# Shaping a Minibinder for a Bacterial NTF2 Family Protein

How can one small helical protein satisfy greasy side chains, acidic groups and exposed backbone at once? This site, on a bacterial nuclear transport factor 2 (NTF2) family protein, presents all three: tryptophans and methionines, several carboxylates, and a loop rich in glycine and proline. All structures and binding outcomes here are computed, not measured.

Target sequence: MNSIRETAEQFFDACETGKGWAVCRQYCRPDATFSAQADALAAVTTVEGYTEWMKGMFTPAPDASYEIRSFAVDEQRGNVIGFAIFRGTHTGPGGPVPPTGKRVEADYVYIMDFEGGKIRHLTKVWNDAFSLKQLGWM

Starting minibinder, 68 residues: SKEAKRAELRRLLDEVERSPMPPAEKERVKRKIRKVLDDPDADEETLREEIYFAKFLLAIMKVIAANQ

Modelled complex:
């Protein structure tokens, strides 16, 4: 049996490497919900939708990668927090404009709330406008 | 279901048409959606992937428009 820390690490890696819901669902409750204040994610309300949104980033930025900066369990609240940096270059098709050749370096945080050893809710904290300007999309 | 996903793709096609996306990019995205809708063999996974990709672009365009 995996700890919530281990499950969170596996979900984080699957999601942030663009594996999509097909892989990510094993770590989540089927009805797991999602929220973010970022306008680019305003229409995304499920972890399924978010994992597919994240997968979508790999078309315009095929070199995308992430770097964990901090990863911690809040035992009392039953959640796991991961702070990371997402990096990529707009070299692929599928963005809102033709490839810009510009790099993104995005700070972000996942807060993964657990129920019964599975993710029930994911909150993402991310400055979408800053990242979109880096990519040359704004 | 496949029919629900096809209906959602038709809705997204209309949303792309109304979007502030540049004309050339708008046509590219619409063509991609139509290709999937016109494929009777498109499975549920293909339909789902196209739905999420279209939603991804529309969400990005909404942010771009709000900052212009």
């Amino acid at each position: 049996m995996n700890s919530i820390r281990e499950t969170a690490e596996q979900f984080f890696d699957a999601c942030e490497t663009g594996k999509g819901w097909a892989v990510c669902r094993q770590y989540c409750r089927p009805d797991a919900t999602f929220s973010a204040q970022a306008d680019a994610l305003a229409a995304v309300t499920t972890v399924e939708g978010y994992t597919e949104w994240m997968k979508g980033m790999f078309t315009p930025a095929p070199d995308a990668s992430y770097e964990i900066r901090s990863f911690a369990v809040d035992e009392q609240r039953g959640n796991v927090i991961g702070f990371a940096i997402f990096r990529g270059t707009h070299t692929g098709p599928g963005g809102p404009v033709p490839p810009t050749g510009k790099r993104v370096e995005a700070d972000y945080v996942y807060i993964m709330d657990f129920e019964g050893g599975k993710i029930r809710h994911l909150t993402k904290v991310w400055n979408d406008a800053f990242s979109l300007k880096q990519l040359g999309w704004m | 279901s496949k029919e629900a996903k096809r209906a959602e793709l038709r809705r997204l096609l209309d949303e792309v048409e109304r979007s502030p996306m540049p004309p050339a990019e708008k046509e590219r995205v619409k063509r991609k959606i139509r290709k999937v809708l016109d494929d009777p063999d498109a499975d549920e996974e293909t339909l789902r992937e196209e739905i999420y990709f279209a939603k991804f672009l529309l969400a990005i365009m909404k942010v771009i428009a709000a900052n212009q």

Each trial alters the best design so far, called the template. Changes always refer to the binder, which meets the target mainly through its third helix.

## Trial 1

Q: On the third helix, Phe56 rests against target Trp53, Met57 and Trp137, and Leu57 against target Gly95 and Pro96. What does F56V+L57M do?

A: Predicted affinity decreases sharply. The model finds no reliable placement for the binder. Losing the aromatic ring may be responsible, but the two changes are not separated.

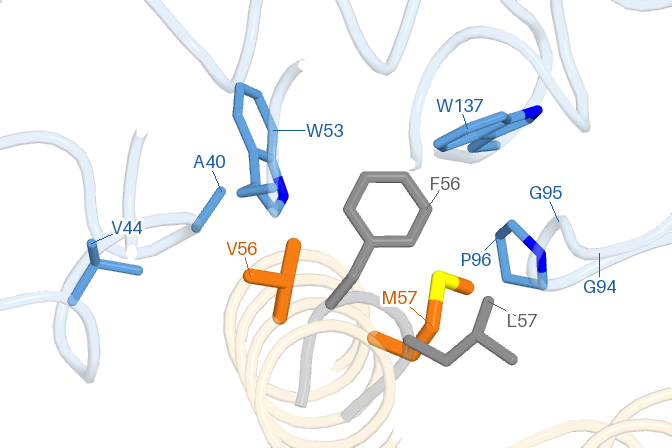
F56V+L57M near target Trp53, Pro96 and Trp137, with old side chains gray, new ones orange and target residues blue. Each close-up shows one of several predicted models, with close polar atoms joined by dashes; some don't hold up in repeat predictions, and the text doesn't count them.

## Trial 2

Q: Glu25, on the second helix, touches target Val97 and Pro98, while Ile60, on the third, meets target Pro96, Leu132 and Trp137. How does E25D+I60D fare?

A: It comes out far behind in the prediction, with no trustworthy bound arrangement. Burying a carboxylate among nonpolar groups is probably costly, though shortening Glu25 could contribute.

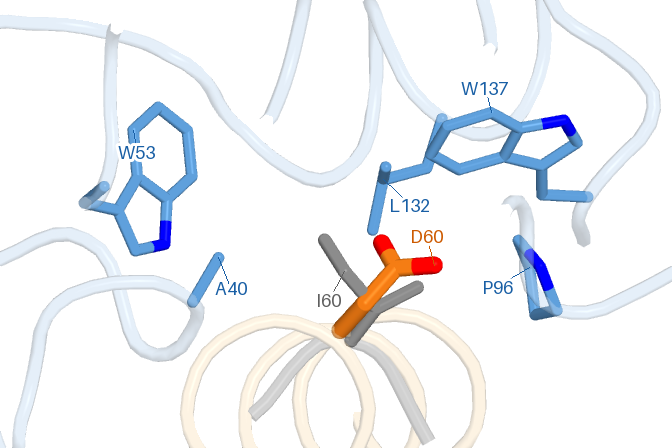
I60D, overlaid on the template's pose, with target Pro96, Leu132 and Trp137.

## Trial 3

Q: Ala59, midway along the third helix, only grazes target Ala40. What follows when A59G removes its methyl group?

A: Predicted affinity increases, and this becomes the template. Gly59 lightly brushes target Asp39 and Ala40, binder Arg48 settles against target Glu48 and Glu52, and binder Met61 leaves target Pro96. The helix may be seating itself differently.

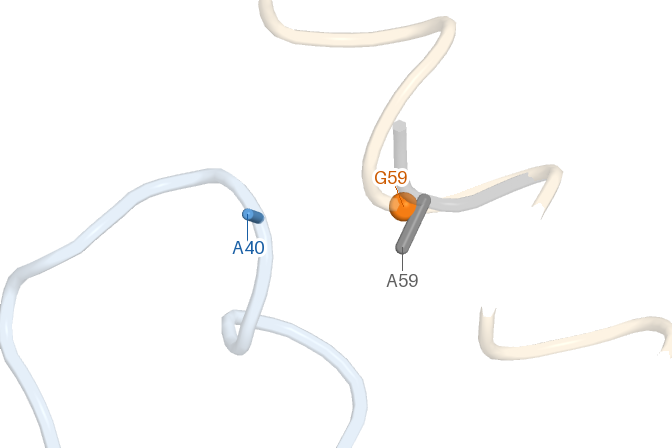
A59G beside target Ala40.

## Trial 4

Q: Arg28, on the second helix, hydrogen-bonds to the backbone of target Gly95, and Phe56 lies against target Trp53, Gly56 and Met57. What about R28H+F56Y?

A: The variant is much less likely to bind, by the model, and its docking is uncertain. Tyrosine's hydroxyl may lack a partner, or histidine may be too short to reach the loop.

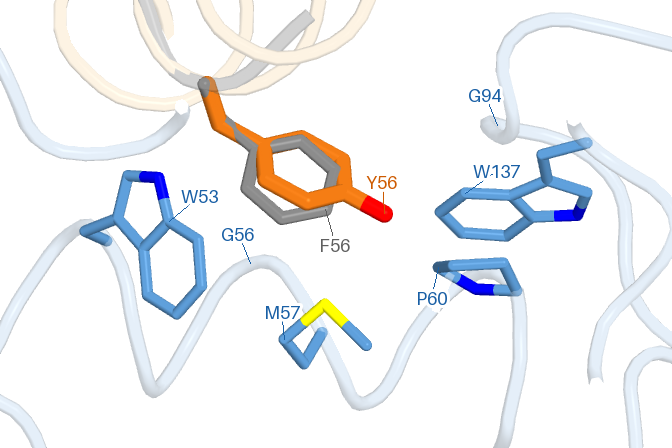
F56Y with target Trp53, Gly56 and Met57.

## Trial 5

Q: Arg48, early in the third helix, forms a salt bridge with target Glu48, and Phe56 covers target Trp53, Gly56 and Met57. Where does R48K+F56V land?

A: Far behind in the prediction, without a dependable complex. Both variants containing Val56 fare badly, suggesting that valine cannot fill the ring's space, although neither tests it alone.

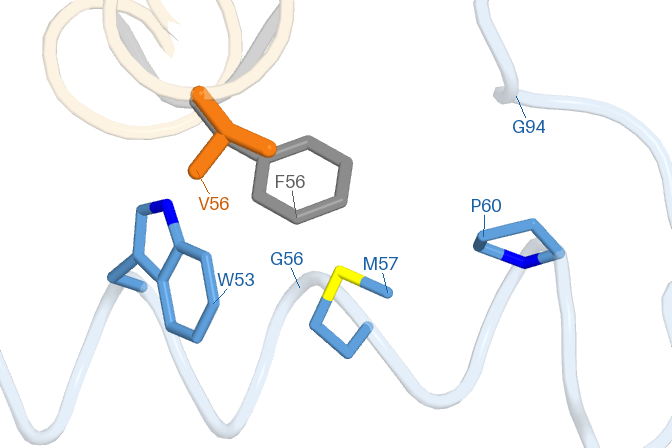
F56V with target Trp53, Met57 and Pro60.

## Trial 6

Q: Phe53 contacts target Gly56 and Gly94, while Asn67, near the binder's end, contacts target Met138. What is the effect of F53N+N67H?

A: The pair is predicted to be beneficial and is carried forward. Asn53 makes no persistent contact, while His67 reaches target Ala129 as well as Met138. The imidazole may add useful packing, but either change could explain the gain.

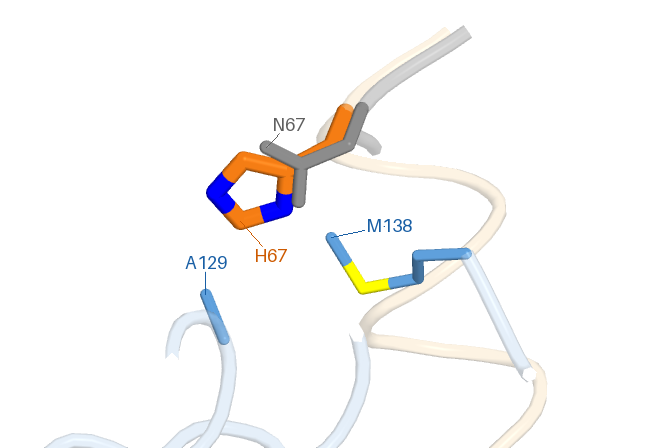
N67H with target Ala129 and Met138.

## Trial 7

Q: Ile60 sits among target Pro96, Leu132 and Trp137. Does trimming one carbon with I60V matter?

A: The change is predicted to be neutral, so the template keeps isoleucine. Valine holds the same partners, probably because it is also branched and nonpolar. Binder Lys55 and Lys62 pick up target Ala43 and Asp39, respectively, without evident benefit.

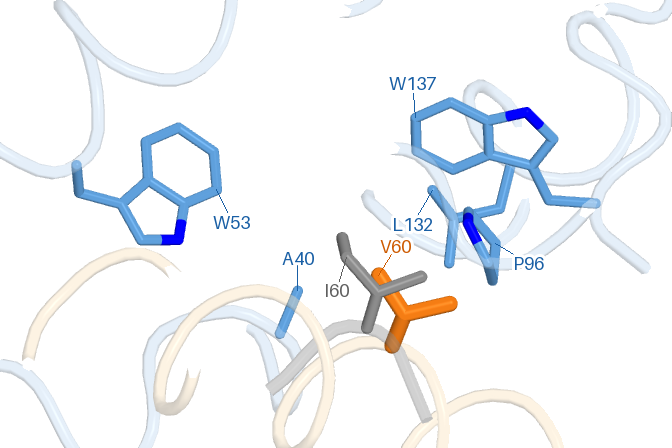
I60V with target Pro96, Leu132 and Trp137.

## Trial 8

Q: Leu57 leans on target Gly95 and Pro96. What happens when L57I moves its branch point?

A: Predicted affinity is essentially unchanged, and leucine stays. Ile57 covers the same residues, and binder Lys62 now touches target Ala42. This stretch of loop seems to accept either shape.

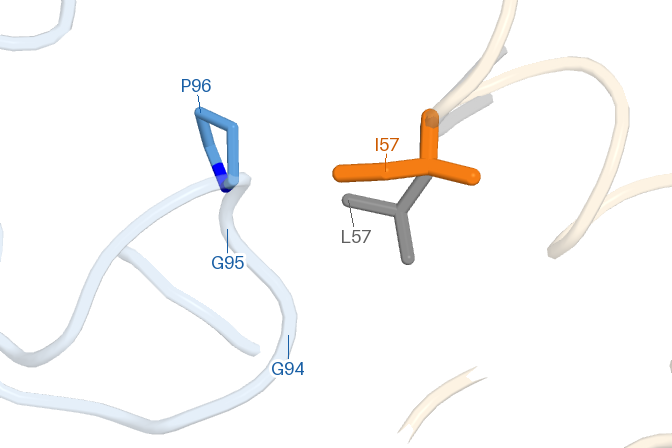
L57I with target Gly94, Gly95 and Pro96.

## Trial 9

Q: Lys62 skims target Asp39, while Val63 nestles among target Asp39, Ala40, Asp128, Ala129, Leu132 and Met138. How does K62R+V63S compare?

A: It comes out far ahead in the prediction and becomes the template. Ser63 keeps target Asp39 and Ala40 and hydrogen-bonds to Asp128. Binder Ala66 gains target Asp39, while Arg62 makes only glancing contacts. A hydroxyl plausibly suits the carboxylate better than valine does, though arginine's share is unknown.

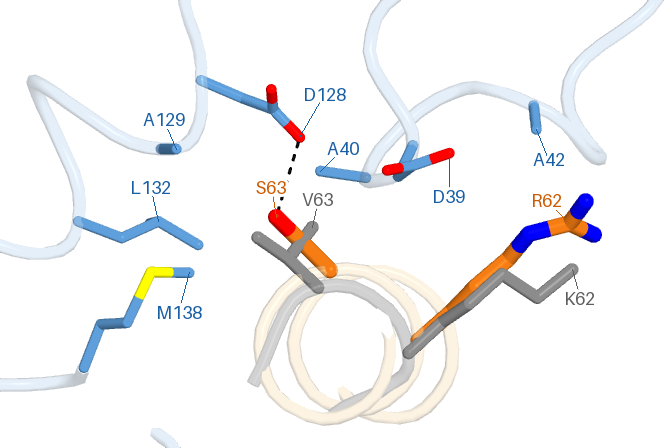
K62R+V63S with target Asp39, Ala40 and Asp128.

## Trial 10

Q: Arg18, on the first helix, has no lasting contact with the target. What does R18A do?

A: It is predicted to be neutral and is not adopted. Alanine finds no partner either, as expected for a position outside the interface.

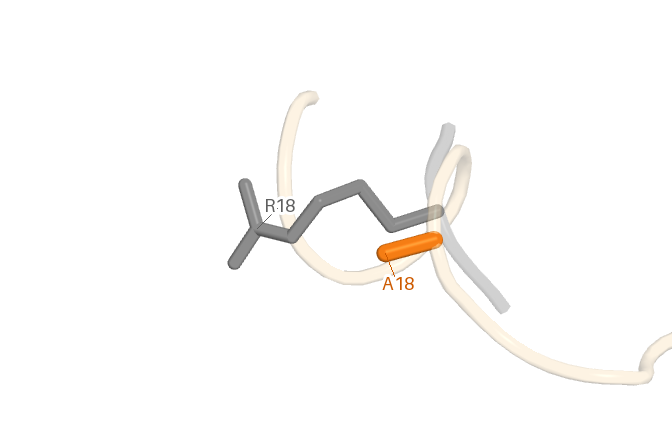
R18A, with no target residue near enough to draw.

## Trial 11

Q: Pro22, in a binder loop, sits at the fringe of target Pro96 and Val97. What comes of P22A?

A: Predicted affinity increases, and Ala22 joins the template. It contacts target Val97 and forms a backbone-to-backbone hydrogen bond with Pro96. Binder Met21 and Ile64 also gain target Pro96, and binder Arg28 gains target Pro93. The likely reason is that alanine has the amide hydrogen that proline lacks.

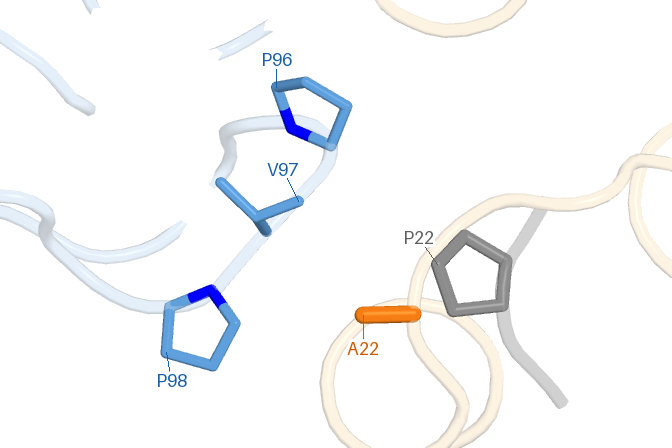
P22A with target Pro96, Val97 and Pro98.

## Trial 12

Q: Arg48 now forms salt bridges with target Glu48 and Glu52. Binder Tyr52 hydrogen-bonds to target Glu48 and lies over Gly49 and Glu52. How does R48L+Y52K fare?

A: The pair is predicted to be strongly deleterious. Lys52 pairs with target Glu52, but Leu48 disengages, and binder Ala22 and Arg28 lose their loop contacts. The new salt bridge apparently cannot replace the original network.

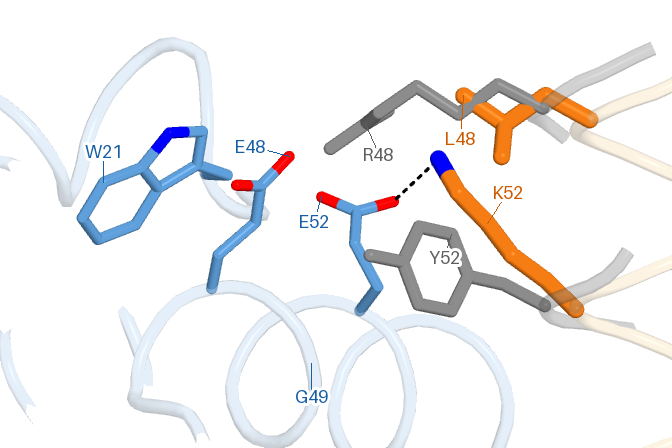
R48L+Y52K with target Trp21, Glu48, Gly49 and Glu52.

## Trial 13

Q: Arg28 rests on target Pro93, and Tyr52 spans target Glu48, Gly49 and Glu52. What about R28I+Y52T?

A: Predicted affinity decreases steeply. Ile28 has no stable partner, Thr52 retains only target Glu52, and binder Arg48 loses its salt bridge to target Glu48. Threonine is probably too short to stand in for tyrosine, though Ile28 may add to the cost.

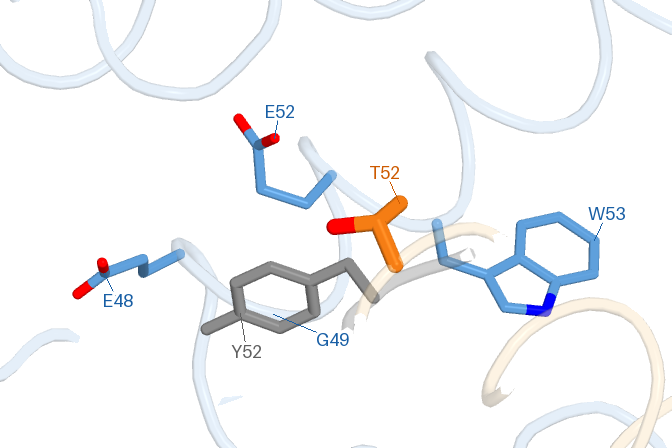
Y52T with target Glu48, Gly49, Glu52 and Trp53.

## Trial 14

Q: Arg62 hovers at the edge of target Asp39 and Ala43, and His67 touches target Ala129 and Met138. What does R62M+H67W bring?

A: A design much less likely to bind, by the model. Trp67 keeps the same partners, and Met62 has none, so the contacts explain little. Losing positive charge near an aspartate could matter, as could tryptophan's bulk.

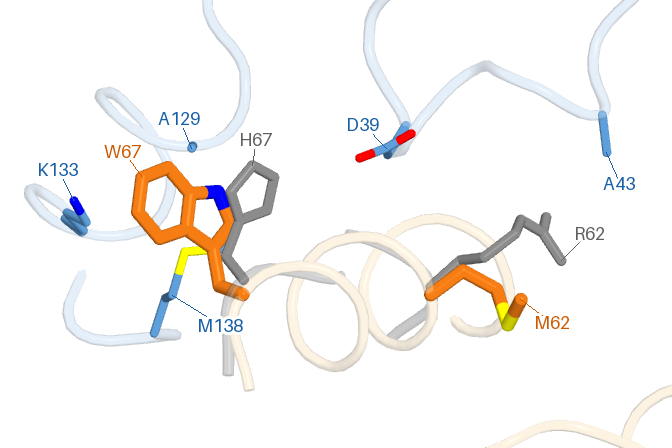
R62M+H67W with target Asp39, Ala43, Ala129 and Met138.

## Trial 15

Q: Tyr52 hydrogen-bonds to target Glu48 and covers Gly49 and Glu52. What does Y52K do by itself?

A: It falls far behind in the prediction. Lys52 touches only target Glu52, without a salt bridge, and binder Met21 and Ala22 release the target loop. Tyrosine's ring and hydroxyl seem to offer a fit that opposite charge alone cannot.

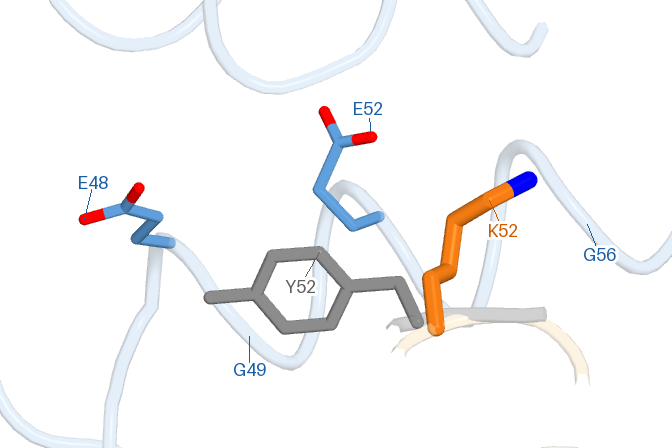
Y52K with target Glu48, Gly49 and Glu52.

## Trial 16

Q: Arg48 pairs with target Glu48 and Glu52. How does R48I compare?

A: Predicted affinity decreases. Ile48 scarcely reaches either glutamate, and binder Ile64 loses target Pro96, although binder Phe56 gains target Trp137. The missing salt bridges are the likeliest cause.

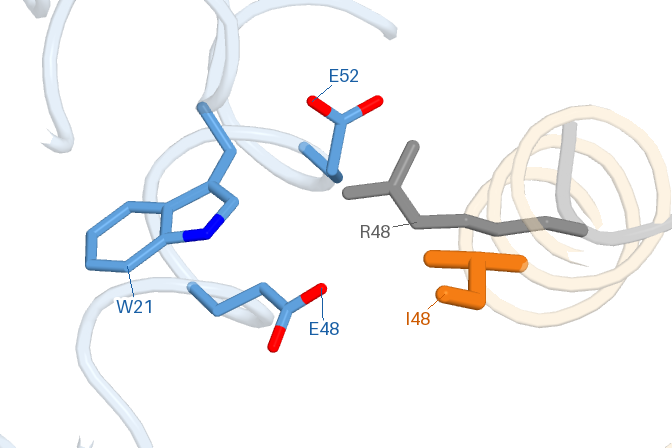
R48I with target Trp21, Glu48 and Glu52.

## Trial 17

Q: Ile64, late in the third helix, fits against target Pro96, Trp137 and Met138. What happens with I64S?

A: It is predicted to be highly deleterious. Ser64 hydrogen-bonds to the side chain and backbone of target Glu52, elsewhere in the site, while binder Glu25 and Arg28 lose loop contacts. This suggests that the binder shifts once a hydrophobic anchor is gone.

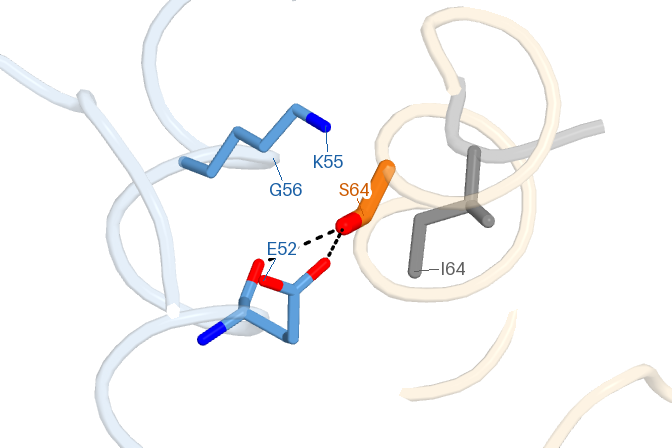
I64S, with the template overlaid on the variant's pose, near target Glu52, Lys55 and Gly56.

## What this target wants

The best design is the template from trial 11. It carries P22A+F53N+A59G+K62R+V63S+N67H and comes out far ahead of the start in the prediction, with a confidently modelled interface.

Final sequence: SKEAKRAELRRLLDEVERSPMAPAEKERVKRKIRKVLDDPDADEETLREEIYNAKFLLGIMRSIAAHQ

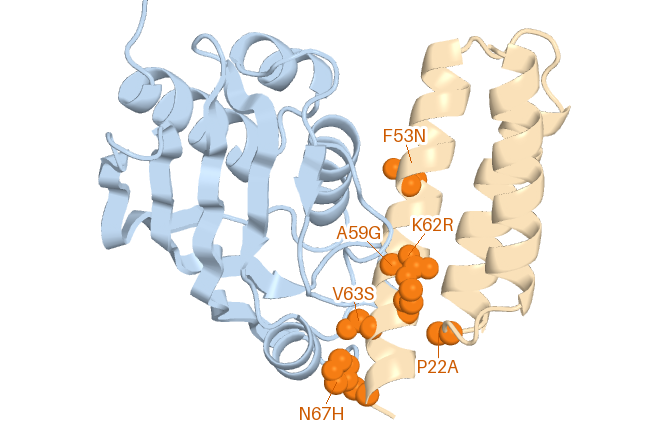
The final complex, with the target pale blue, the binder pale orange and side chains that differ from the start as orange spheres.

The predictions favor a nonpolar core on the binder's third helix: Phe56 against target Trp53 and Met57, and aliphatic residues at 57, 60 and 64 around target Pro96 and Trp137. Isoleucine is tolerated at 57, and valine at 60.

Around that core, they favor well-placed polar groups: Arg48 and Tyr52 facing target Glu48 and Glu52, and a free backbone amide at binder position 22 beside target Pro96. Glycine is preferred to alanine at 59. Ser63 near target Asp128, along with binder Arg62, Asn53 and His67, has support only from paired changes.

The predictions argue against lysine at binder position 52, serine at 64 and an aliphatic residue at 48. Less directly, paired changes warn against replacing Phe56, putting aspartate at 60 or threonine at 52, and combining Met62 with Trp67.